# Shaping a minibinder for a NUDIX hydrolase

An arginine stood out from a strand of our target, a NUDIX hydrolase from the Terrabacteria group, with a glycine-rich turn just beyond it. The site also took in a proline-rich loop and a patch of hydrophobic side chains. Every structure and effect here was computed, from predicted complexes judged at their interface, and nothing was measured.

The target sequence: MTSNSWNGSGPPWRPPVRTPEPTGAVAANEVRIPVRSGGQRWLVSWHPPPDPPAGTPHGAEGVCVTSGGDVVLITPDGVAWDLPAGRPEPGEDWEQTLHREMDEEACATVLAARLLGFTRGECLTGPERGKVLVRSVWRADVELRPWEARFEIMARRVVAPDEVEDALSLGSHPFAPFIRRELREAAVSHIGRSAP

The starting binder, 83 residues long: MEEFLKKELEYLVKKFSKKFNLNEKEVEEFRKFFEEALDDYLNEEAEEGESEDEYKERIAKEMEEDMISYLVEKLSGRFRFKR

Folding the sequences together gives this model.
Amino acid sequence: MTSNSWNGSGPPWRPPVRTPEPTGAVAANEVRIPVRSGGQRWLVSWHPPPDPPAGTPHGAEGVCVTSGGDVVLITPDGVAWDLPAGRPEPGEDWEQTLHREMDEEACATVLAARLLGFTRGECLTGPERGKVLVRSVWRADVELRPWEARFEIMARRVVAPDEVEDALSLGSHPFAPFIRRELREAAVSHIGRSAP
Amino acid sequence: MEEFLKKELEYLVKKFSKKFNLNEKEVEEFRKFFEEALDDYLNEEAEEGESEDEYKERIAKEMEEDMISYLVEKLSGRFRFKR
């Protein structure tokens, strides 16, 4: 038997018990998937449109599609690629946040937007424990301007629909189940390019 | 349990600081982040039937994986819920 002897002074080990959940109302049929992000563990769920789930609005994410049917990705570090997204400015609603963030991060003008749903994340650990954040997720038909590095984003990339999953490294991406859902809802998957 | 986790934290901070070539400021921020999270680890619910040794091993592994997640994303400047 491996050593199970009591190593400290004091009483025998008492297993920790659950503290009451700090979150507000959660839908009874909500599926919450554990995600590790930034050294913190989150419980993340998908919520269909049109009504946002309970939580603090935390901005907008865009599956940005060009007129040629290609998808726009950005990278903050030149290595890892992601969908453009960001937090609201004071006074912004979901769609205003979408337009501004696509403009800032991707140099993309949103011509038409379709709400796909929401991600809701509850932080379980670390400095943000107890936070419940909600991000709106959109299909955005965009017109691209020449790219310029104006914010914390190092580069932009435009990829064909059948290359998106590889470009996002979904095999190891912490949010892969949600991004796959978002791409499916946006009707961006293994659709090849249309011939001119 | 607390002494076990504090020892494990110190060990992992030293290990990963060397592996990721952290400077002194980065080491301090890294250590502080997880020192402030210690109560979260100490209060994680034990699984039914889990022995003390099994619980310690699982929690230490969770902390190690969180540390890797912190370093990969913090050093790259990417925090999805932060940005």

Each variant was compared with the parent sequence, meaning the best design up to that point. Mutations always refer to the binder.

## The tryptophans and the glycine turn

We began with E52L, which left the binder likely on par with the parent sequence. Glu52, in the binder's third helix, had rested against the target's Trp6 and Trp13, and leucine kept only Trp13. The acid appeared dispensable, but a greasier side chain earned no place in the design.

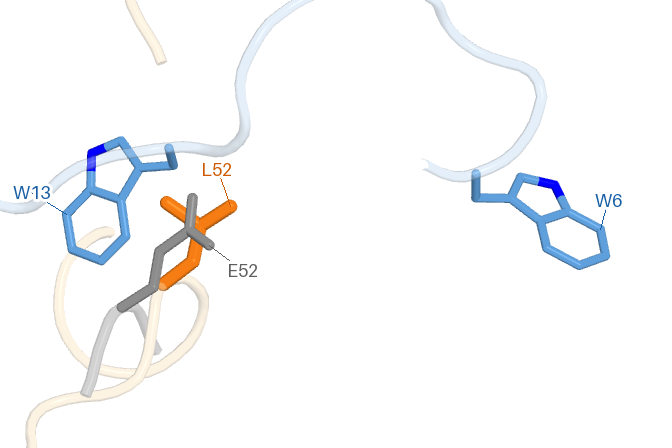
E52L beside target Trp6 and Trp13, with the old side chain gray, the new one orange and target residues blue. Dashes in these pictures mark polar contacts in a single prediction; some don't hold up in repeat predictions, and the text doesn't count them.

For the F33L+E65P variant, predicted affinity declined sharply, and no reliable pose emerged. The binder's Phe33, in the second helix, had lain against target Gly39, Gln40 and Pro127, while its Glu65 had formed a salt bridge with target Arg36. Losing the ring could have been responsible, as could putting proline into the third helix.

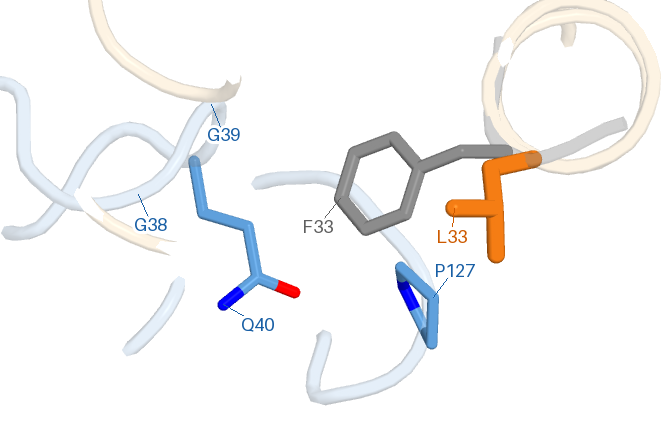
F33L near target Gly39, Gln40 and Pro127, with the variant laid onto the earlier design's pose.

The modelled interaction of the F33M variant lost a great deal of strength, again without a trustworthy pose. This time position 33 had changed alone. Since neither replacement was aromatic, the likely lesson was that the target's glycine and proline surface needed a flat, rigid ring.

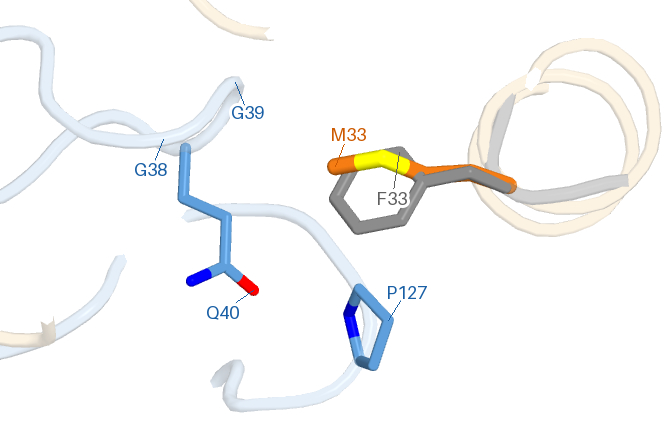
F33M near target Gly39, Gln40 and Pro127, with the variant laid onto the earlier design's pose.

With S69W, the binder was likely far looser and could not be placed with confidence. Ser69, in the third helix, had touched target Arg36 and hydrogen-bonded to the backbone of Gly38 and Gly39. Tryptophan removed that hydroxyl and was probably too bulky for so close an approach.

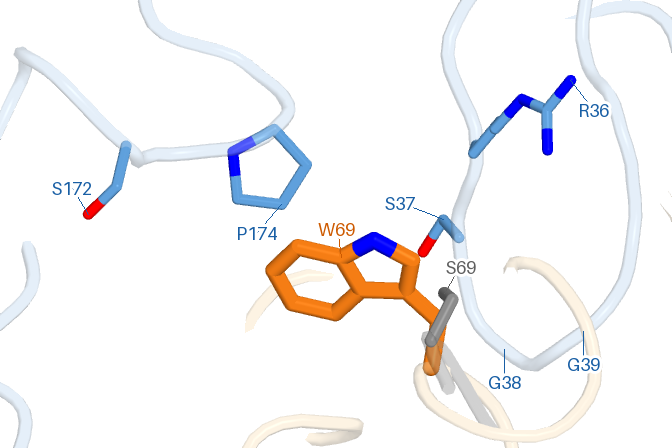
S69W beside target Arg36, Ser37, Gly38 and Gly39.

## The arginines and the flanking loops

For the E65K+R78L variant, predicted affinity improved, and it became the parent sequence. Lys65 still lay along target Arg36, although a like charge had replaced the salt bridge. Leu78, in the binder's tail, kept arginine's contacts with target Pro76 and Ala80, nonpolar partners that plausibly suited leucine better. Nearby, binder Arg80 gained a salt bridge to target Glu182. Neither mutation was tested alone, so the credit stayed with the pair.

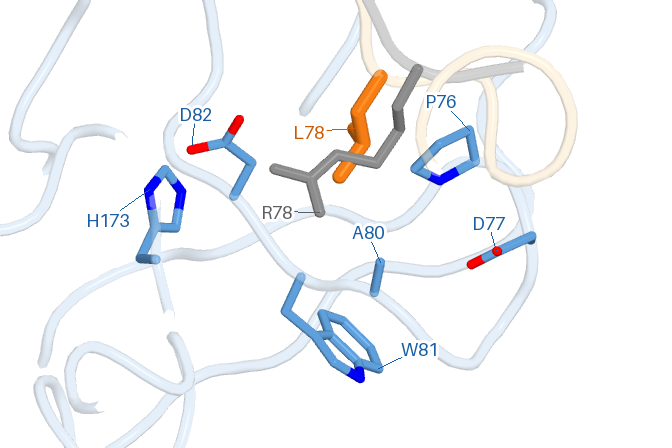
R78L among target Pro76, Asp77, Ala80, Trp81 and Asp82.

The modelled interaction of the E44L variant kept the strength of the parent sequence. Glu44, in a binder loop, had paired with target Arg41, whereas leucine only grazed that residue and Pro16. The salt bridge seemed expendable, perhaps because binder Asp66 also engaged Arg41.

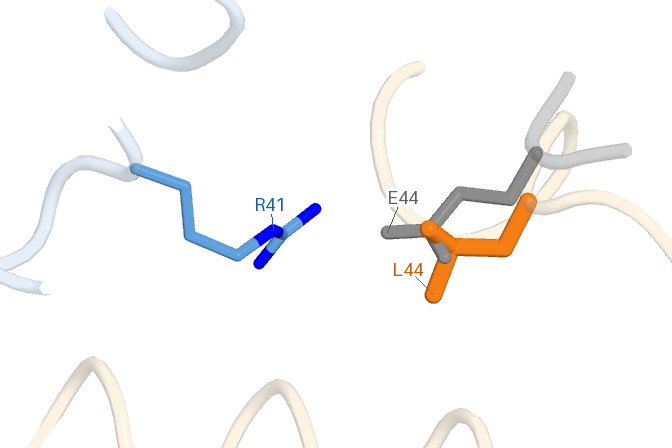
E44L next to target Arg41.

E52V gave a binder likely level with the parent sequence. Valine leaned on target Trp13 as glutamate had, with small contact shifts around it. As with leucine, added hydrophobicity at this helix position brought no evident benefit, and Glu52 stayed.

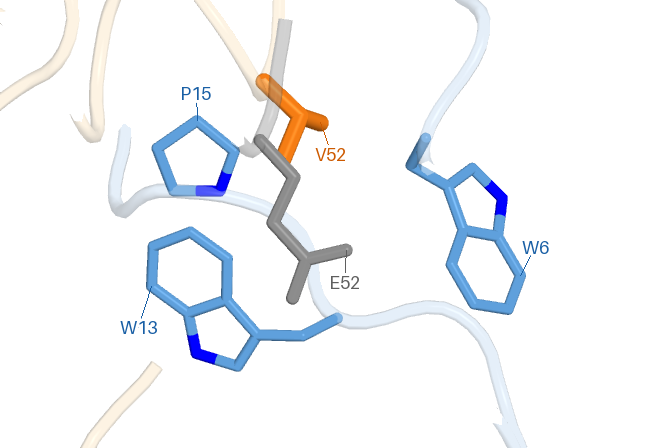
E52V near target Trp6, Trp13 and Pro15.

For the S76L variant, predicted affinity fell steeply. Ser76, late in the third helix, had only brushed target Pro76, Asp77 and Ala80, and leucine made little contact either. The salt bridge from binder Arg80 to target Glu182 disappeared, but the contacts did not explain so large a drop.

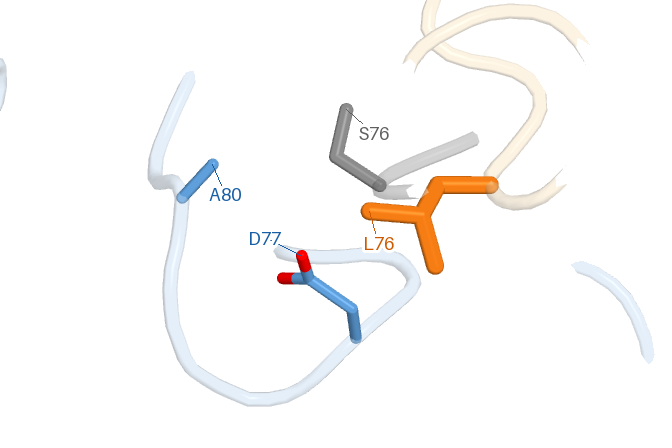
S76L near target Asp77 and Ala80.

The interaction of the E62Q variant was computed to be much weaker. Glutamine, nearly the same shape as glutamate, still touched target Arg36 from the third helix but could not form its salt bridge. Binder Asp66 also lost its pairing with target Arg41. Although binder Glu44 picked up Arg36, the result suggested that the negative charge was needed at position 62 itself.

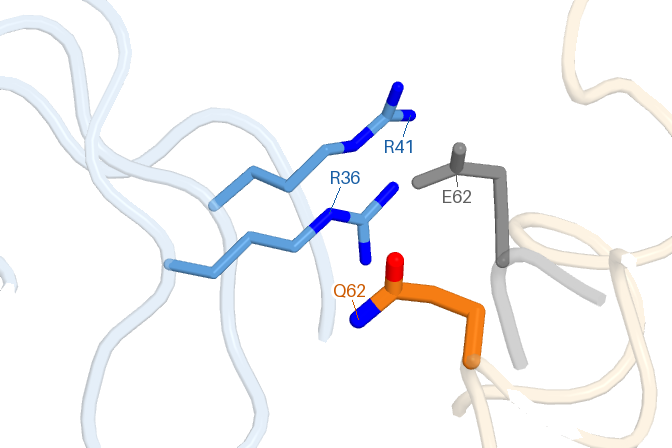
E62Q facing target Arg36 and Arg41.

## Around the turn and along the tail

With F34R, the binder was likely looser than the parent sequence. Phe34, in the second helix, had scarcely reached target Gly39, and arginine added a hydrogen bond to that residue's backbone. The new bond did not pay off, possibly because the phenylalanine had helped hold the binder's own helices together.

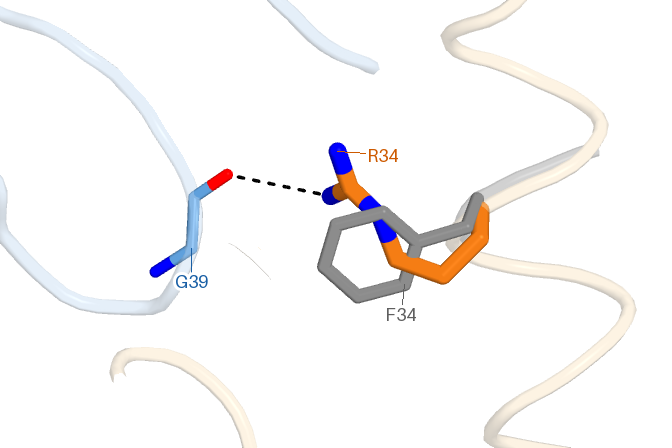
F34R beside target Gly39.

For the E73D+R83Q variant, predicted affinity declined. Glu73, in the third helix, had hydrogen-bonded to target Ser37 and the Gly38 backbone, and the shorter aspartate retained only Gly38. At the binder's tip, glutamine replaced a loosely engaged arginine and bonded to target Arg87 and Glu128. Lost reach at position 73 was a plausible cause, though the two mutations were not separated.

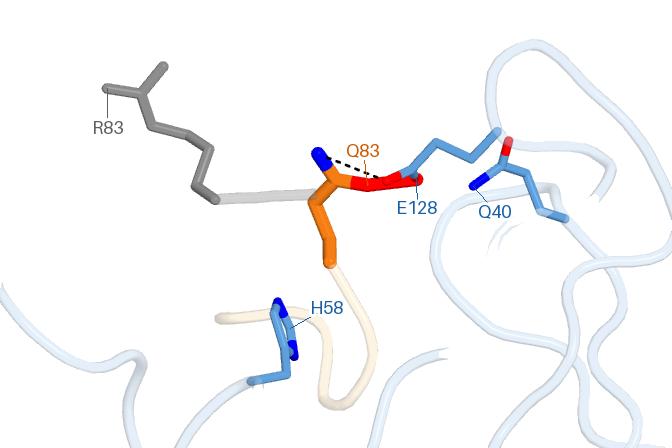
R83Q with target Gln40, His58 and Glu128, the old binder laid onto the new pose.

The modelled interaction of the A37M variant gained strength, and the mutation was carried forward. Ala37, in the second helix, had hardly met target Gly126, while methionine settled against both Thr125 and Gly126, apparently filling spare room. Binder Tyr70 also came against target Gly38. The bridge from binder Arg80 to target Glu182 was lost here too, so it was evidently not essential.

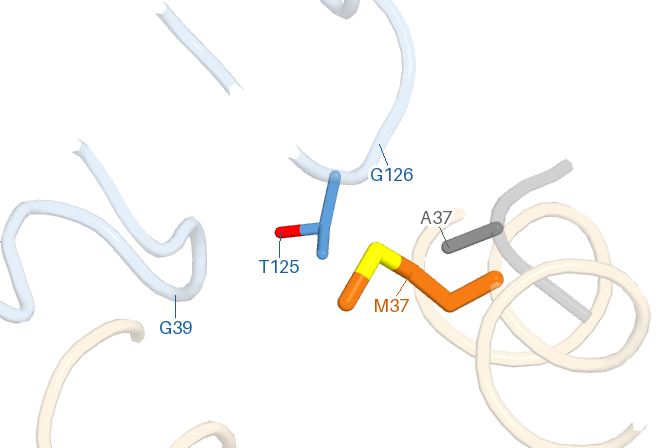
A37M near target Gly39, Thr125 and Gly126.

A46G+F81Y left the binder likely on par with the parent sequence and was not kept. In the binder's loop, glycine gave up alanine's contacts with target Trp13 and Pro15 and its backbone bond to Pro16. In the tail, tyrosine sat as phenylalanine had, among target Trp42, Val44, Gly121, Leu133 and Phe175. Both changes seemed tolerated, unless their effects cancelled.

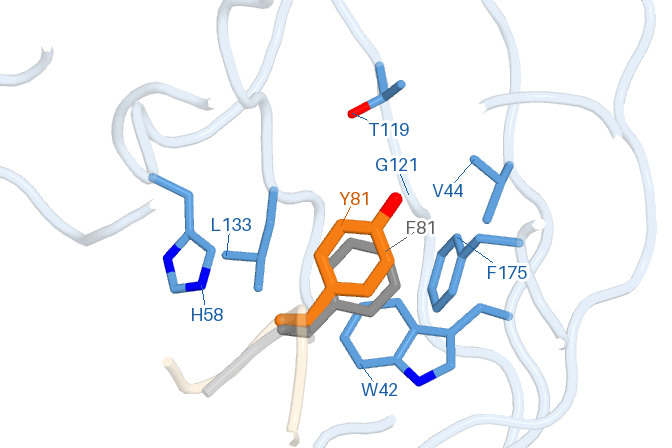
F81Y among target Trp42, Val44, Gly121, Leu133 and Phe175.

For the F79N variant, predicted affinity improved, making it the new parent sequence. Phe79 had rested on target Gly38, whereas asparagine only skimmed Ser37 and Gly38. Its neighbours gained, however: binder Leu78 reached target Asp82, and binder Arg80 met Ile179 and made a backbone hydrogen bond to His58. Binder Phe81 let go of target Val44, but on balance the smaller residue may have let the tail seat better.

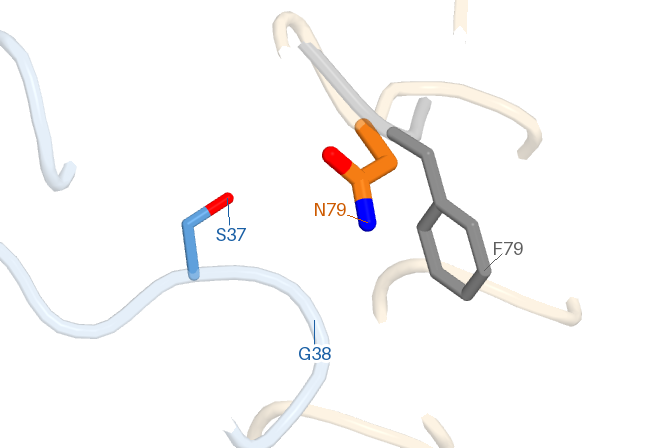
F79N beside target Ser37 and Gly38.

## The rim of the site

The modelled interaction of the E45W+E48K variant held its strength, so the parent sequence stood. Glu45, in the binder's loop, had contacted target Val17 and Arg18 and bonded to the Arg18 backbone. Tryptophan lay against Pro12 and Trp13 instead, in what looked like an even trade. Position 48 had no lasting target contact with either charge.

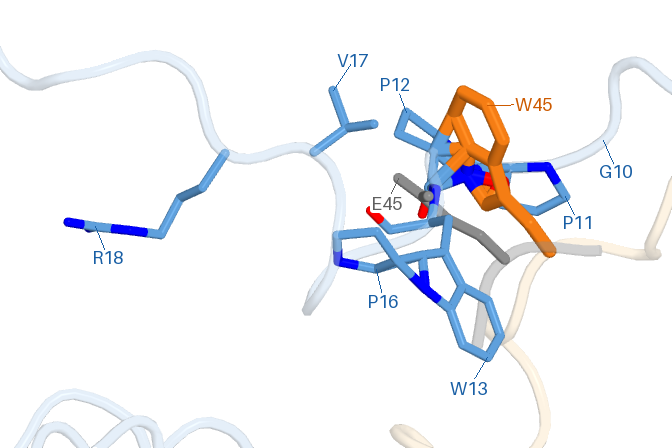
E45W along the target loop bearing Pro12, Trp13, Val17 and Arg18.

With D40N+Y70W, the binder was likely about as tight as the parent sequence, and neither mutation was adopted. In the second helix, Asn40 kept aspartate's contact with target Thr125 and its bond to the Gly126 backbone, but lost the salt bridge to Arg129. In the third, tryptophan covered target Gly38 as tyrosine had. The charge at position 40 thus appeared optional, though compensation could not be excluded.

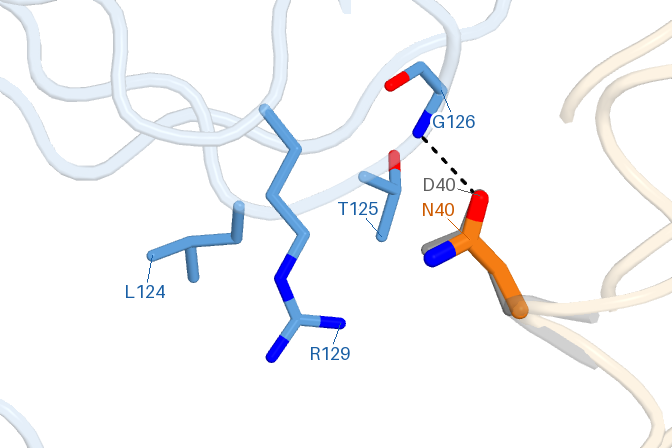
D40N near target Thr125, Gly126 and Arg129.

## The whole interface

The best design carried A37M+E65K+R78L+F79N. It had a confidently modelled interface and was predicted to bind far better than the starting binder.

Its sequence: MEEFLKKELEYLVKKFSKKFNLNEKEVEEFRKFFEEMLDDYLNEEAEEGESEDEYKERIAKEMEKDMISYLVEKLSGLNRFKR

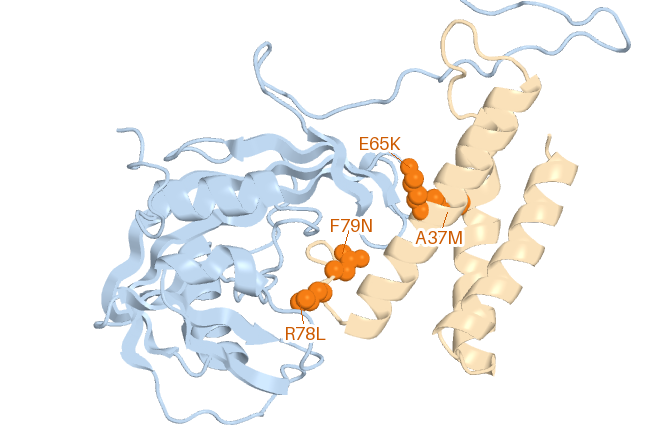
The final complex, with the target pale blue, the binder pale orange and side chains that differ from the start as orange spheres.

The predictions favored a close fit around the target's Gly38 and Gly39: phenylalanine at binder position 33, a small hydrogen-bonding serine at 69 and, less certainly, a full-length glutamate at 73. They favored an acid at 62 facing target Arg36, and methionine at 37 against target Thr125 and Gly126. In the binder's tail, they supported leucine at 78 (tested only with Lys65), asparagine over phenylalanine at 79, and an aromatic ring at 81 in the hydrophobic patch, where only rings were tried.

The loop around target Trp13 and the salt bridges from binder positions 40 and 44 looked forgiving. The changes to avoid, by these predictions, were trading the ring at 33 for a nonaromatic chain, adding bulk at 69 or 76, neutralizing 62 and placing arginine at 34.